Researcher: A glycine sits in one strand of the target site, with no side chain to cover its backbone. The target is an NADPH-dependent 7-cyano-7-deazaguanine reductase from Actinomycetes, possibly a single domain, and the design is a 94-residue minibinder.

Target sequence: MDAGGLETFPAPAGIGVVRFRTAELTAFCPVTAQPDLYAMDFGYLPDDRCLESKSFKLYLHSFRDRGIFCETLAVTLLQDLVAVLRPRAATVRLEQQVRGGLVLHAQADHEGGVR

Starting binder: SEAEEMAELRARIEGLRRFMERAIRANERIKGMGVSEETKRDMADAVRELNEADGKYKAAPDDDEPTHYVVFLQMLALKQVAKDILERARREAA

How do they meet?

Modeller: All structures and binding changes here are computational predictions, not observations. The binder's third helix lies across the target's strands, including that glycine, Gly43, and reaches the loop that ends the target chain. Its first helix sits by target Arg93, Glu95 and Asp109. Substitutions are always in the binder, and each variant is compared with the parent sequence, the best design so far.

Researcher: What does Q80T+V81Y do to target engagement?

Modeller: Probably little, so the parent stays. In the third helix, Thr80 keeps the glutamine's contacts with target Glu111 and Gly113 and adds a hydrogen bond to Glu111. Tyr81 reaches target Arg115, where valine had no steady partner. The extra contacts bring no clear predicted gain.

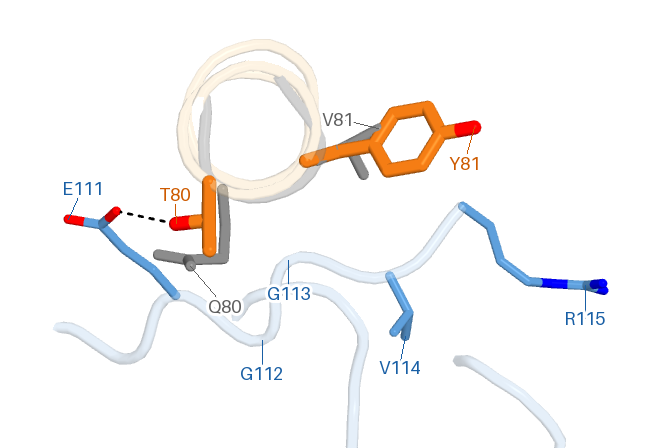
Q80T+V81Y beside target Glu111 to Arg115, with old side chains in gray, new ones in orange and target residues in blue. Only one of the repeated predictions is pictured each time, with dashes for its possible hydrogen bonds; some don't hold up in repeat predictions, and the text doesn't count them.

Researcher: Does E65K leave affinity intact?

Modeller: No, predicted affinity drops sharply, and the variant is set aside. Binder Glu65, in the third helix, forms salt bridges with target Arg19 and Arg21. With lysine, no reliable bound arrangement emerges, plausibly because a positive charge now faces the arginines.

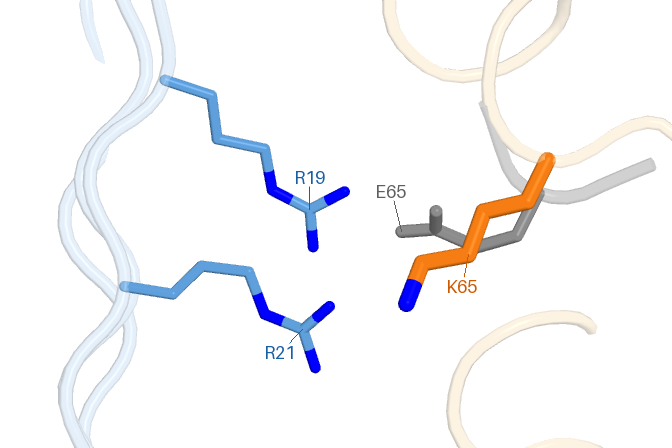
E65K with target Arg19 and Arg21.

Researcher: What would you expect from E65W+L73W?

Modeller: Expect much weaker binding, so neither is kept. The complex cannot be placed with confidence. Position 65 loses its charge, while binder Leu73, nestled against target Val17, Tyr44, Ala89, Ala90 and Thr91, becomes a bulky ring that may not fit. Either could be responsible.

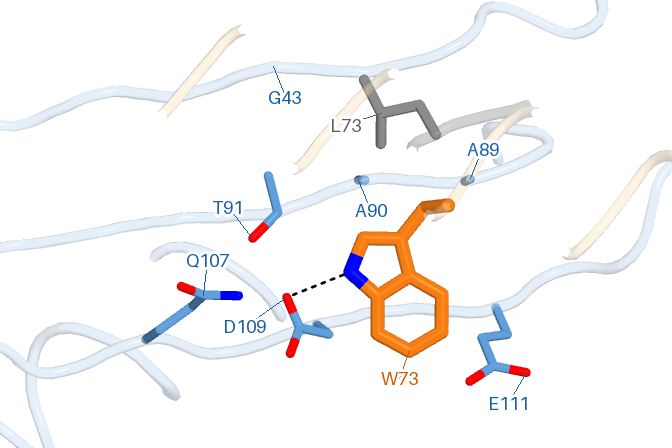
L73W with target Gly43, Ala89, Ala90 and Thr91.

Researcher: Is R12E a gain, a loss or neutral?

Modeller: Neutral, by prediction, and the parent stands. In the first helix, Arg12 pairs with target Asp109. Glutamate sits uncomfortably near that acid, but hydrogen-bonds to target Gln107 and bridges to target Arg93, which binder Glu8 releases. Binder Tyr69 also gains a hydrogen bond to target Asp41. The exchanges seem to balance.

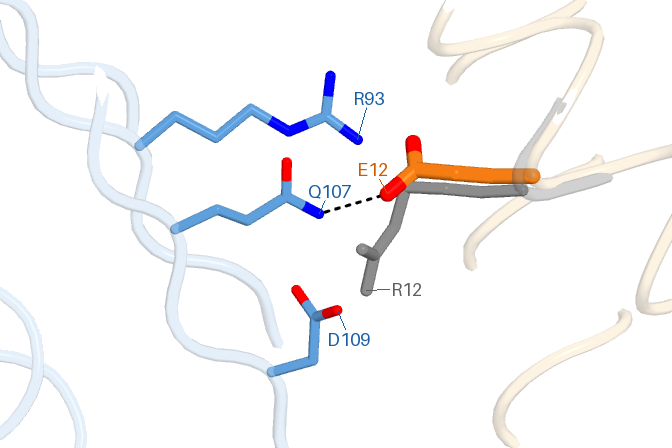
R12E with target Arg93, Gln107 and Asp109.

Researcher: Is L76T+D84A favourable for binding?

Modeller: It is predicted to be neither favourable nor harmful, and is not adopted. Thr76 touches target Ala89 and Glu111, as leucine does. Ala84, further along the third helix, gives up the aspartate's packing and backbone hydrogen bond with target Val114, which therefore look dispensable here.

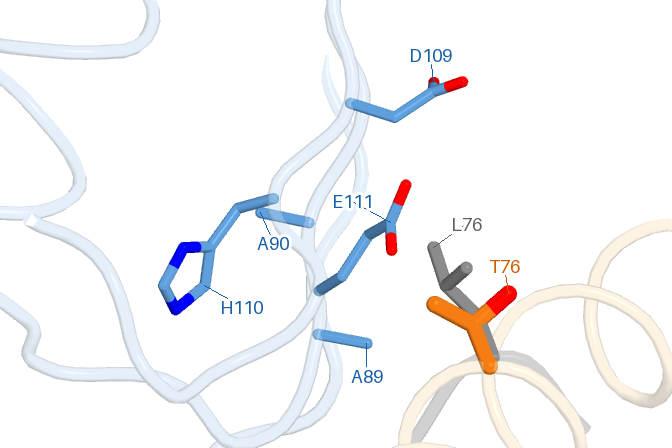
L76T with target Ala89, Asp109 and Glu111.

Researcher: Is L76K likely to gain or lose affinity?

Modeller: Likely neither, so leucine remains. Lysine preserves the packing against target Ala89 and Glu111 and adds salt bridges to target Asp109 and Glu111. Pairing charges means stripping water from them, which may cancel the benefit.

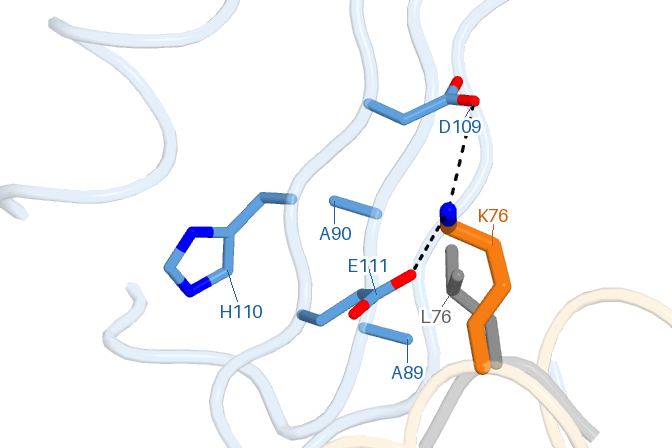
L76K with target Ala89, Asp109 and Glu111.

Researcher: What follows for engagement from K79L+Q80Y?

Modeller: Probably weaker engagement, and the pair is dropped. Binder Lys79 lies against target Glu111 in a salt bridge, whereas leucine makes no lasting contact. Tyr80 keeps the glutamine's partners and adds target Gly112. The lost charge pair is a reasonable suspect, though the tyrosine could contribute.

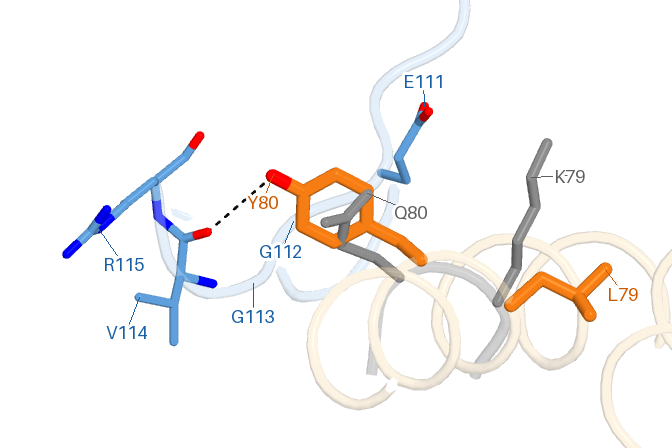
K79L+Q80Y beside target Glu111 to Arg115.

Researcher: Does affinity survive R12H+L73S?

Modeller: No, it falls steeply in the prediction, leaving the parent in place. No dependable binding mode appears. Histidine replaces the arginine paired with target Asp109, and small, polar serine replaces the leucine on the target's nonpolar patch. Since position 12 tolerates even charge reversal, I suspect the serine more.

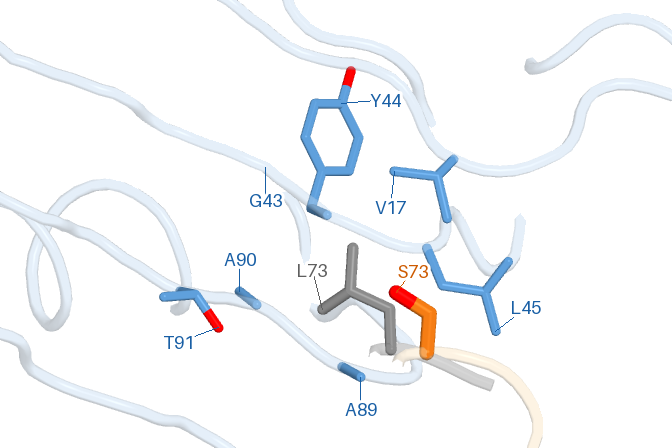
L73S with target Val17, Tyr44, Ala89, Ala90 and Thr91.

Researcher: What should I expect with Q74E+V81I?

Modeller: Expect stronger binding, probably, and this becomes the parent sequence. Binder position 74 only grazes target Leu45 with either side chain. Ile81 reaches target Gly113, which valine does not hold steadily, and binder Phe72 picks up target Asp109. The longer nonpolar side chain may suit the loop, but neither substitution is tested alone.

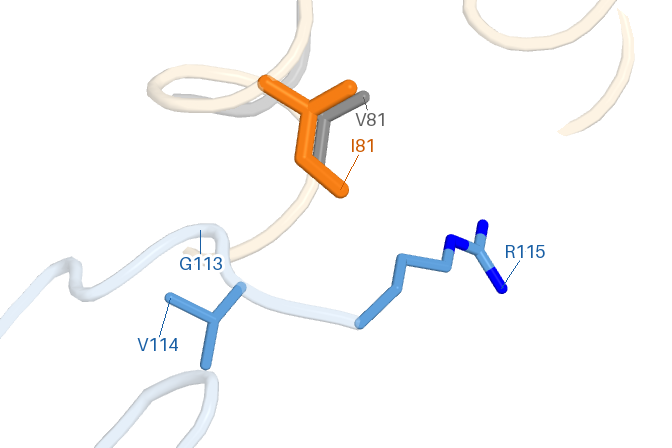
V81I with target Gly113, Val114 and Arg115.

Researcher: How would you label E5Q+D45E?

Modeller: A predicted gain, and both are carried forward. Binder Glu5, in the first helix, sits near the like charge of target Glu95. Glutamine hydrogen-bonds to it instead and still rests against target Arg93. Binder position 45, in the second helix, has no steady contact either way. Relief of repulsion is the natural inference, although D45E may matter indirectly.

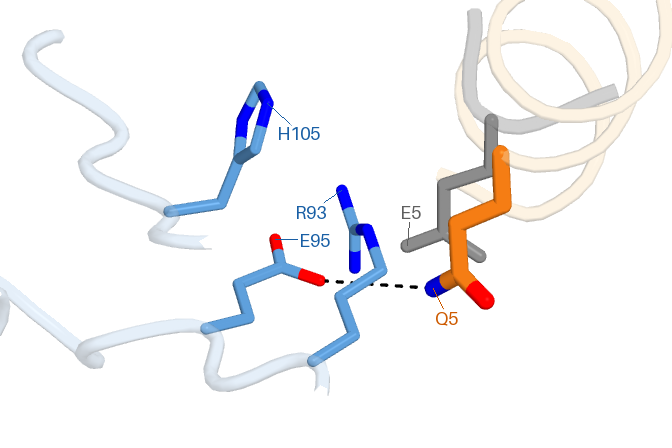
E5Q with target Arg93, Glu95 and His105.

Researcher: Would E65D+Y69T be a favourable change?

Modeller: No, it is predicted to be highly unfavourable and is discarded. In the parent, Glu65 bridges to target Arg19, while Tyr69 covers target Val17, Arg19, Gly43 and Thr91 and hydrogen-bonds to the Gly43 backbone. The shorter replacements may not reach these partners, but the variant's placement is too uncertain to tell.

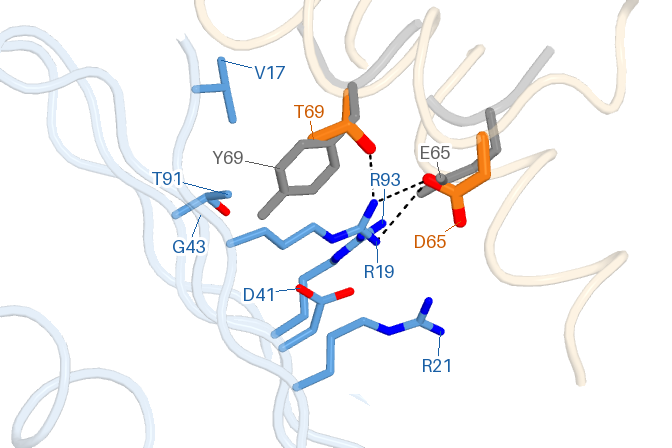
E65D+Y69T with target Val17, Arg19, Gly43 and Thr91.

Researcher: Which way does E49D+Y69M move affinity?

Modeller: It is likely to lose a great deal, so the parent holds. Met69 still touches target Arg19 and Thr91, but loses Val17, Gly43 and the backbone hydrogen bond. In the second helix, Asp49 loses the glutamate's salt bridge to target Arg115. A flexible methionine seems a poor stand-in for the ring, though both losses may count.

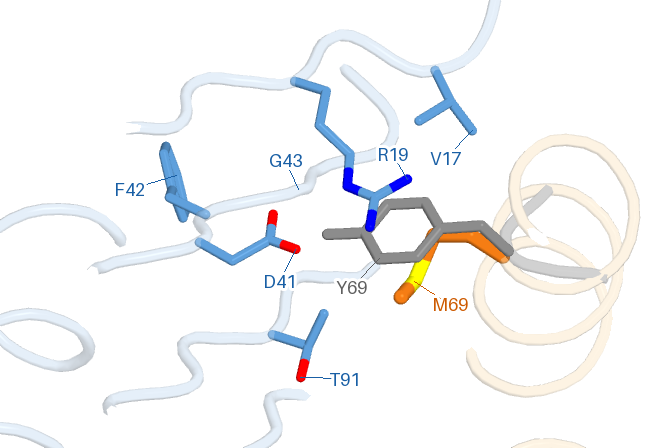
Y69M with target Val17, Arg19, Gly43 and Thr91.

Researcher: What is the consequence of V70T?

Modeller: Probably no change in engagement, and valine stays. Both side chains rest on target Val17 from the third helix. Threonine has nearly the same branched shape, which appears sufficient here.

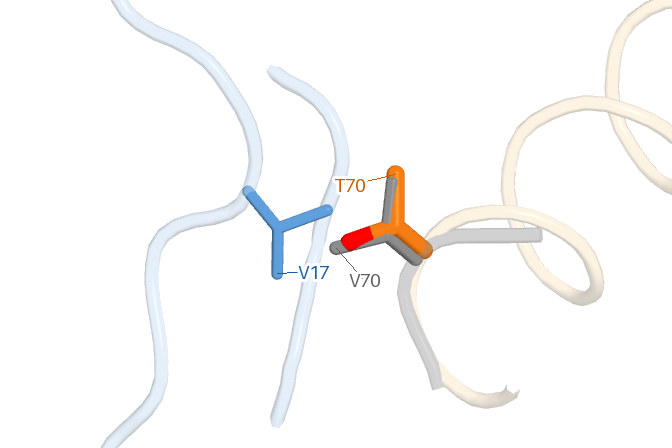
V70T with target Val17.

Researcher: Is affinity preserved with R12Q+E49Q?

Modeller: No, modelled affinity drops, and neither is retained. Gln12 hydrogen-bonds to target Gln107 but loses the arginine's bridge to target Asp109, while Gln49 lets go of target Arg115. Removing both charge pairs without forming another may explain the decline.

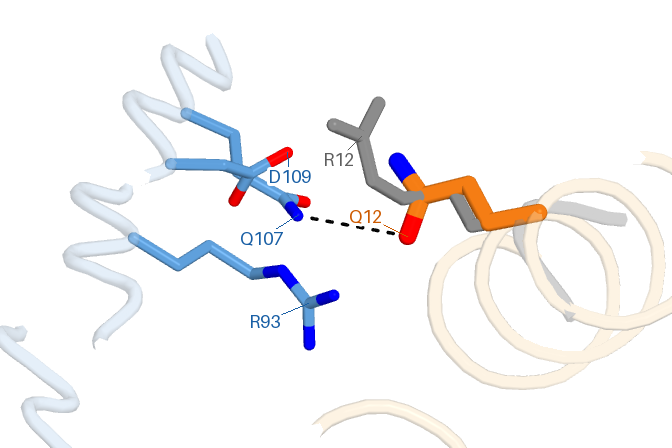
R12Q with target Arg93, Gln107 and Asp109.

Researcher: How would you expect R12N+L78Q to bind?

Modeller: More weakly, most likely, so the parent is unchanged. Short Asn12 only brushes target Gln107 and loses the bridge to target Asp109. Binder Gln5 and Phe72 lose packing too. Position 78, in the third helix, is marginal to the interface with either residue. The thinner first-helix contact may matter, but so might replacing a leucine that could support the fold.

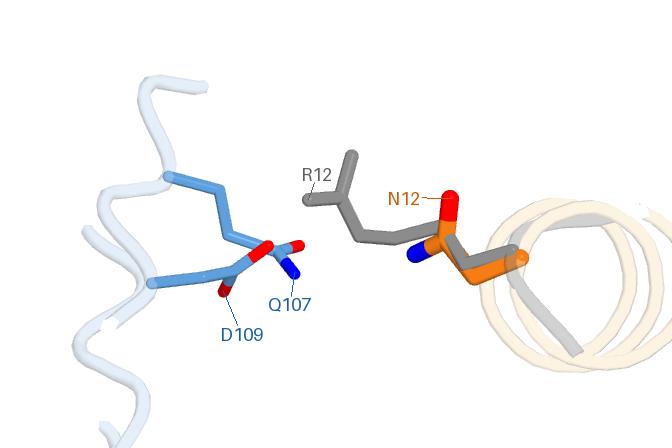
R12N with target Gln107 and Asp109.

Researcher: Does Q80K count as gain, loss or neutral?

Modeller: A computed gain, and it joins the parent sequence. Lysine lies against target Glu111, Gly112 and Gly113, just as glutamine does, so the contacts do not explain the improvement. Positive charge near Glu111 may help, although no new salt bridge is modelled.

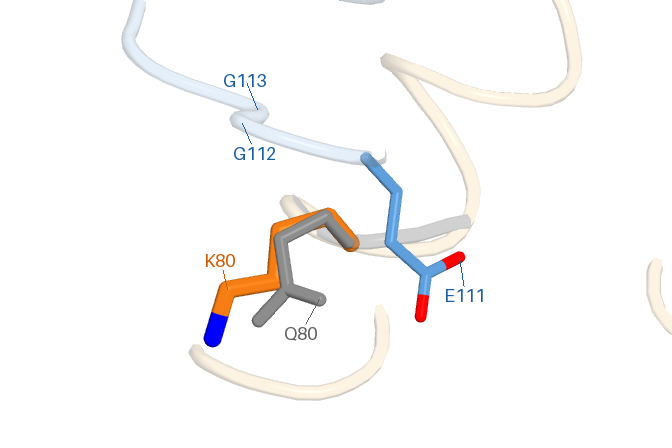
Q80K with target Glu111, Gly112 and Gly113.

Researcher: Does Y69F+I81R favour binding?

Modeller: No, the prediction is strongly unfavourable, and the pair is left behind. Phe69 keeps the tyrosine's packing but lacks the hydroxyl that bonds to the target's Gly43 backbone. Arg81 loses the isoleucine's hold on target Gly113, Val114 and Arg115, perhaps repelled by that arginine. The blame cannot be divided.

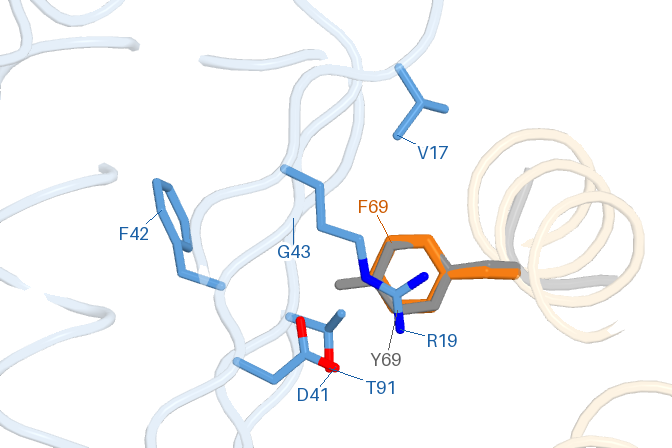
Y69F with target Val17, Arg19, Gly43 and Thr91.

Researcher: How do you assess affinity for E8F+A77P?

Modeller: It is likely to fall substantially, so the parent is kept. Phe8 trades the glutamate's salt bridge with target Arg93 for packing on target Gln107. Pro77 keeps the alanine's contact with target Arg88 and adds Ala89, but proline breaks a helix's backbone hydrogen bonding. Binder Gln5, Arg12 and Leu76 each lose packing, which would fit a distorted interface, though either substitution could cause it.

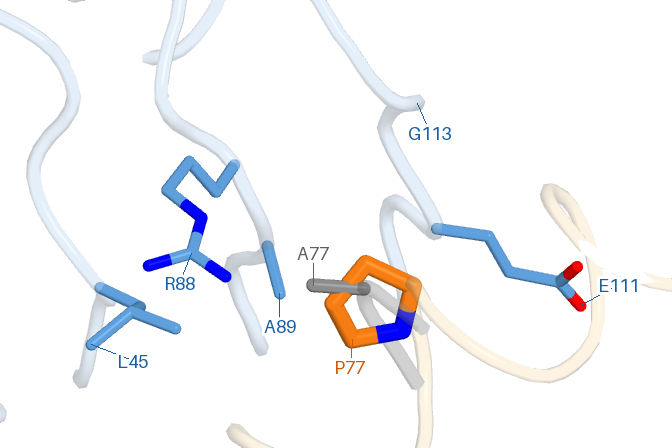
A77P with target Leu45, Arg88 and Ala89.

Researcher: What does E8D+L73Q mean for engagement?

Modeller: Probably far weaker engagement, and it is not taken up. The prediction finds no convincing complex. Aspartate shortens the side chain that reaches target Arg93, and glutamine puts a polar amide on the patch around target Val17 and Ala89. Burying that amide could be costly, though its effect is not isolated.

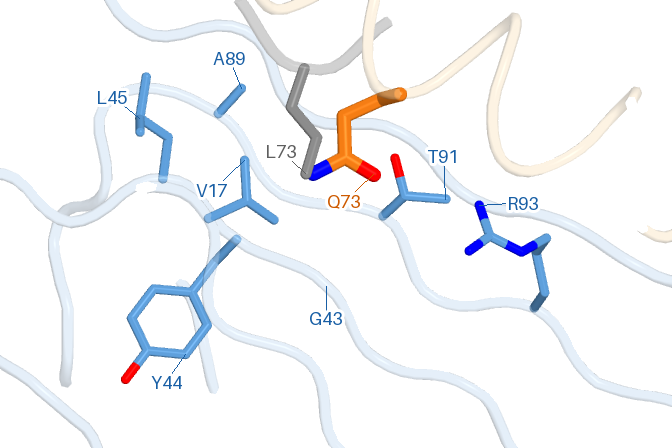
L73Q with target Val17, Tyr44, Ala89 and Thr91.

Researcher: Which design comes out best overall?

Modeller: The one carrying E5Q+D45E+Q74E+Q80K+V81I. It is predicted to bind far better than the start, with a confidently modelled interface.

Final binder: SEAEQMAELRARIEGLRRFMERAIRANERIKGMGVSEETKRDMAEAVRELNEADGKYKAAPDDDEPTHYVVFLEMLALKKIAKDILERARREAA

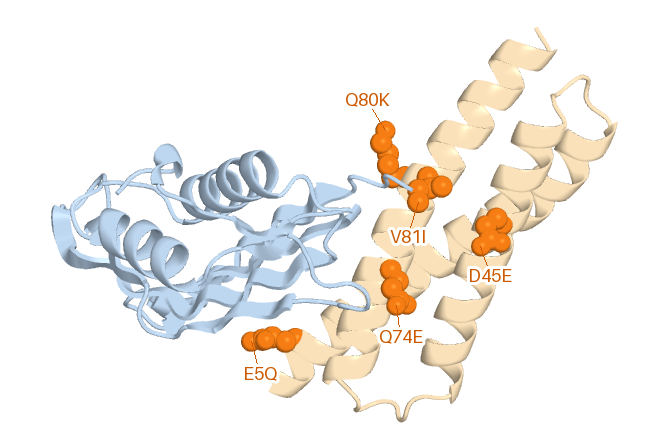
The final complex, with the target in pale blue, the binder in pale orange and side chains that differ from the start as orange spheres.

Researcher: What does this target want from a binder?

Modeller: The predictions favour a third helix anchored by Glu65 facing target Arg19, Tyr69 bonding to the target's Gly43 backbone, and Leu73 filling the patch from target Val17 to Thr91. Every variant altering these positions fares much worse, although only E65K is isolated. Further along, they favour lysines at binder positions 79 and 80 near target Glu111, and isoleucine at 81 against the terminal loop.

In the first helix, they favour neutral Gln5 beside target Glu95, Glu8 facing target Arg93, and a side chain at 12 able to form a salt bridge. Binder positions 70, 76 and 84 look more forgiving. The predictions argue against positive charge at 65, replacing the tyrosine at 69, bulky or polar residues at 73, and proline within the third helix.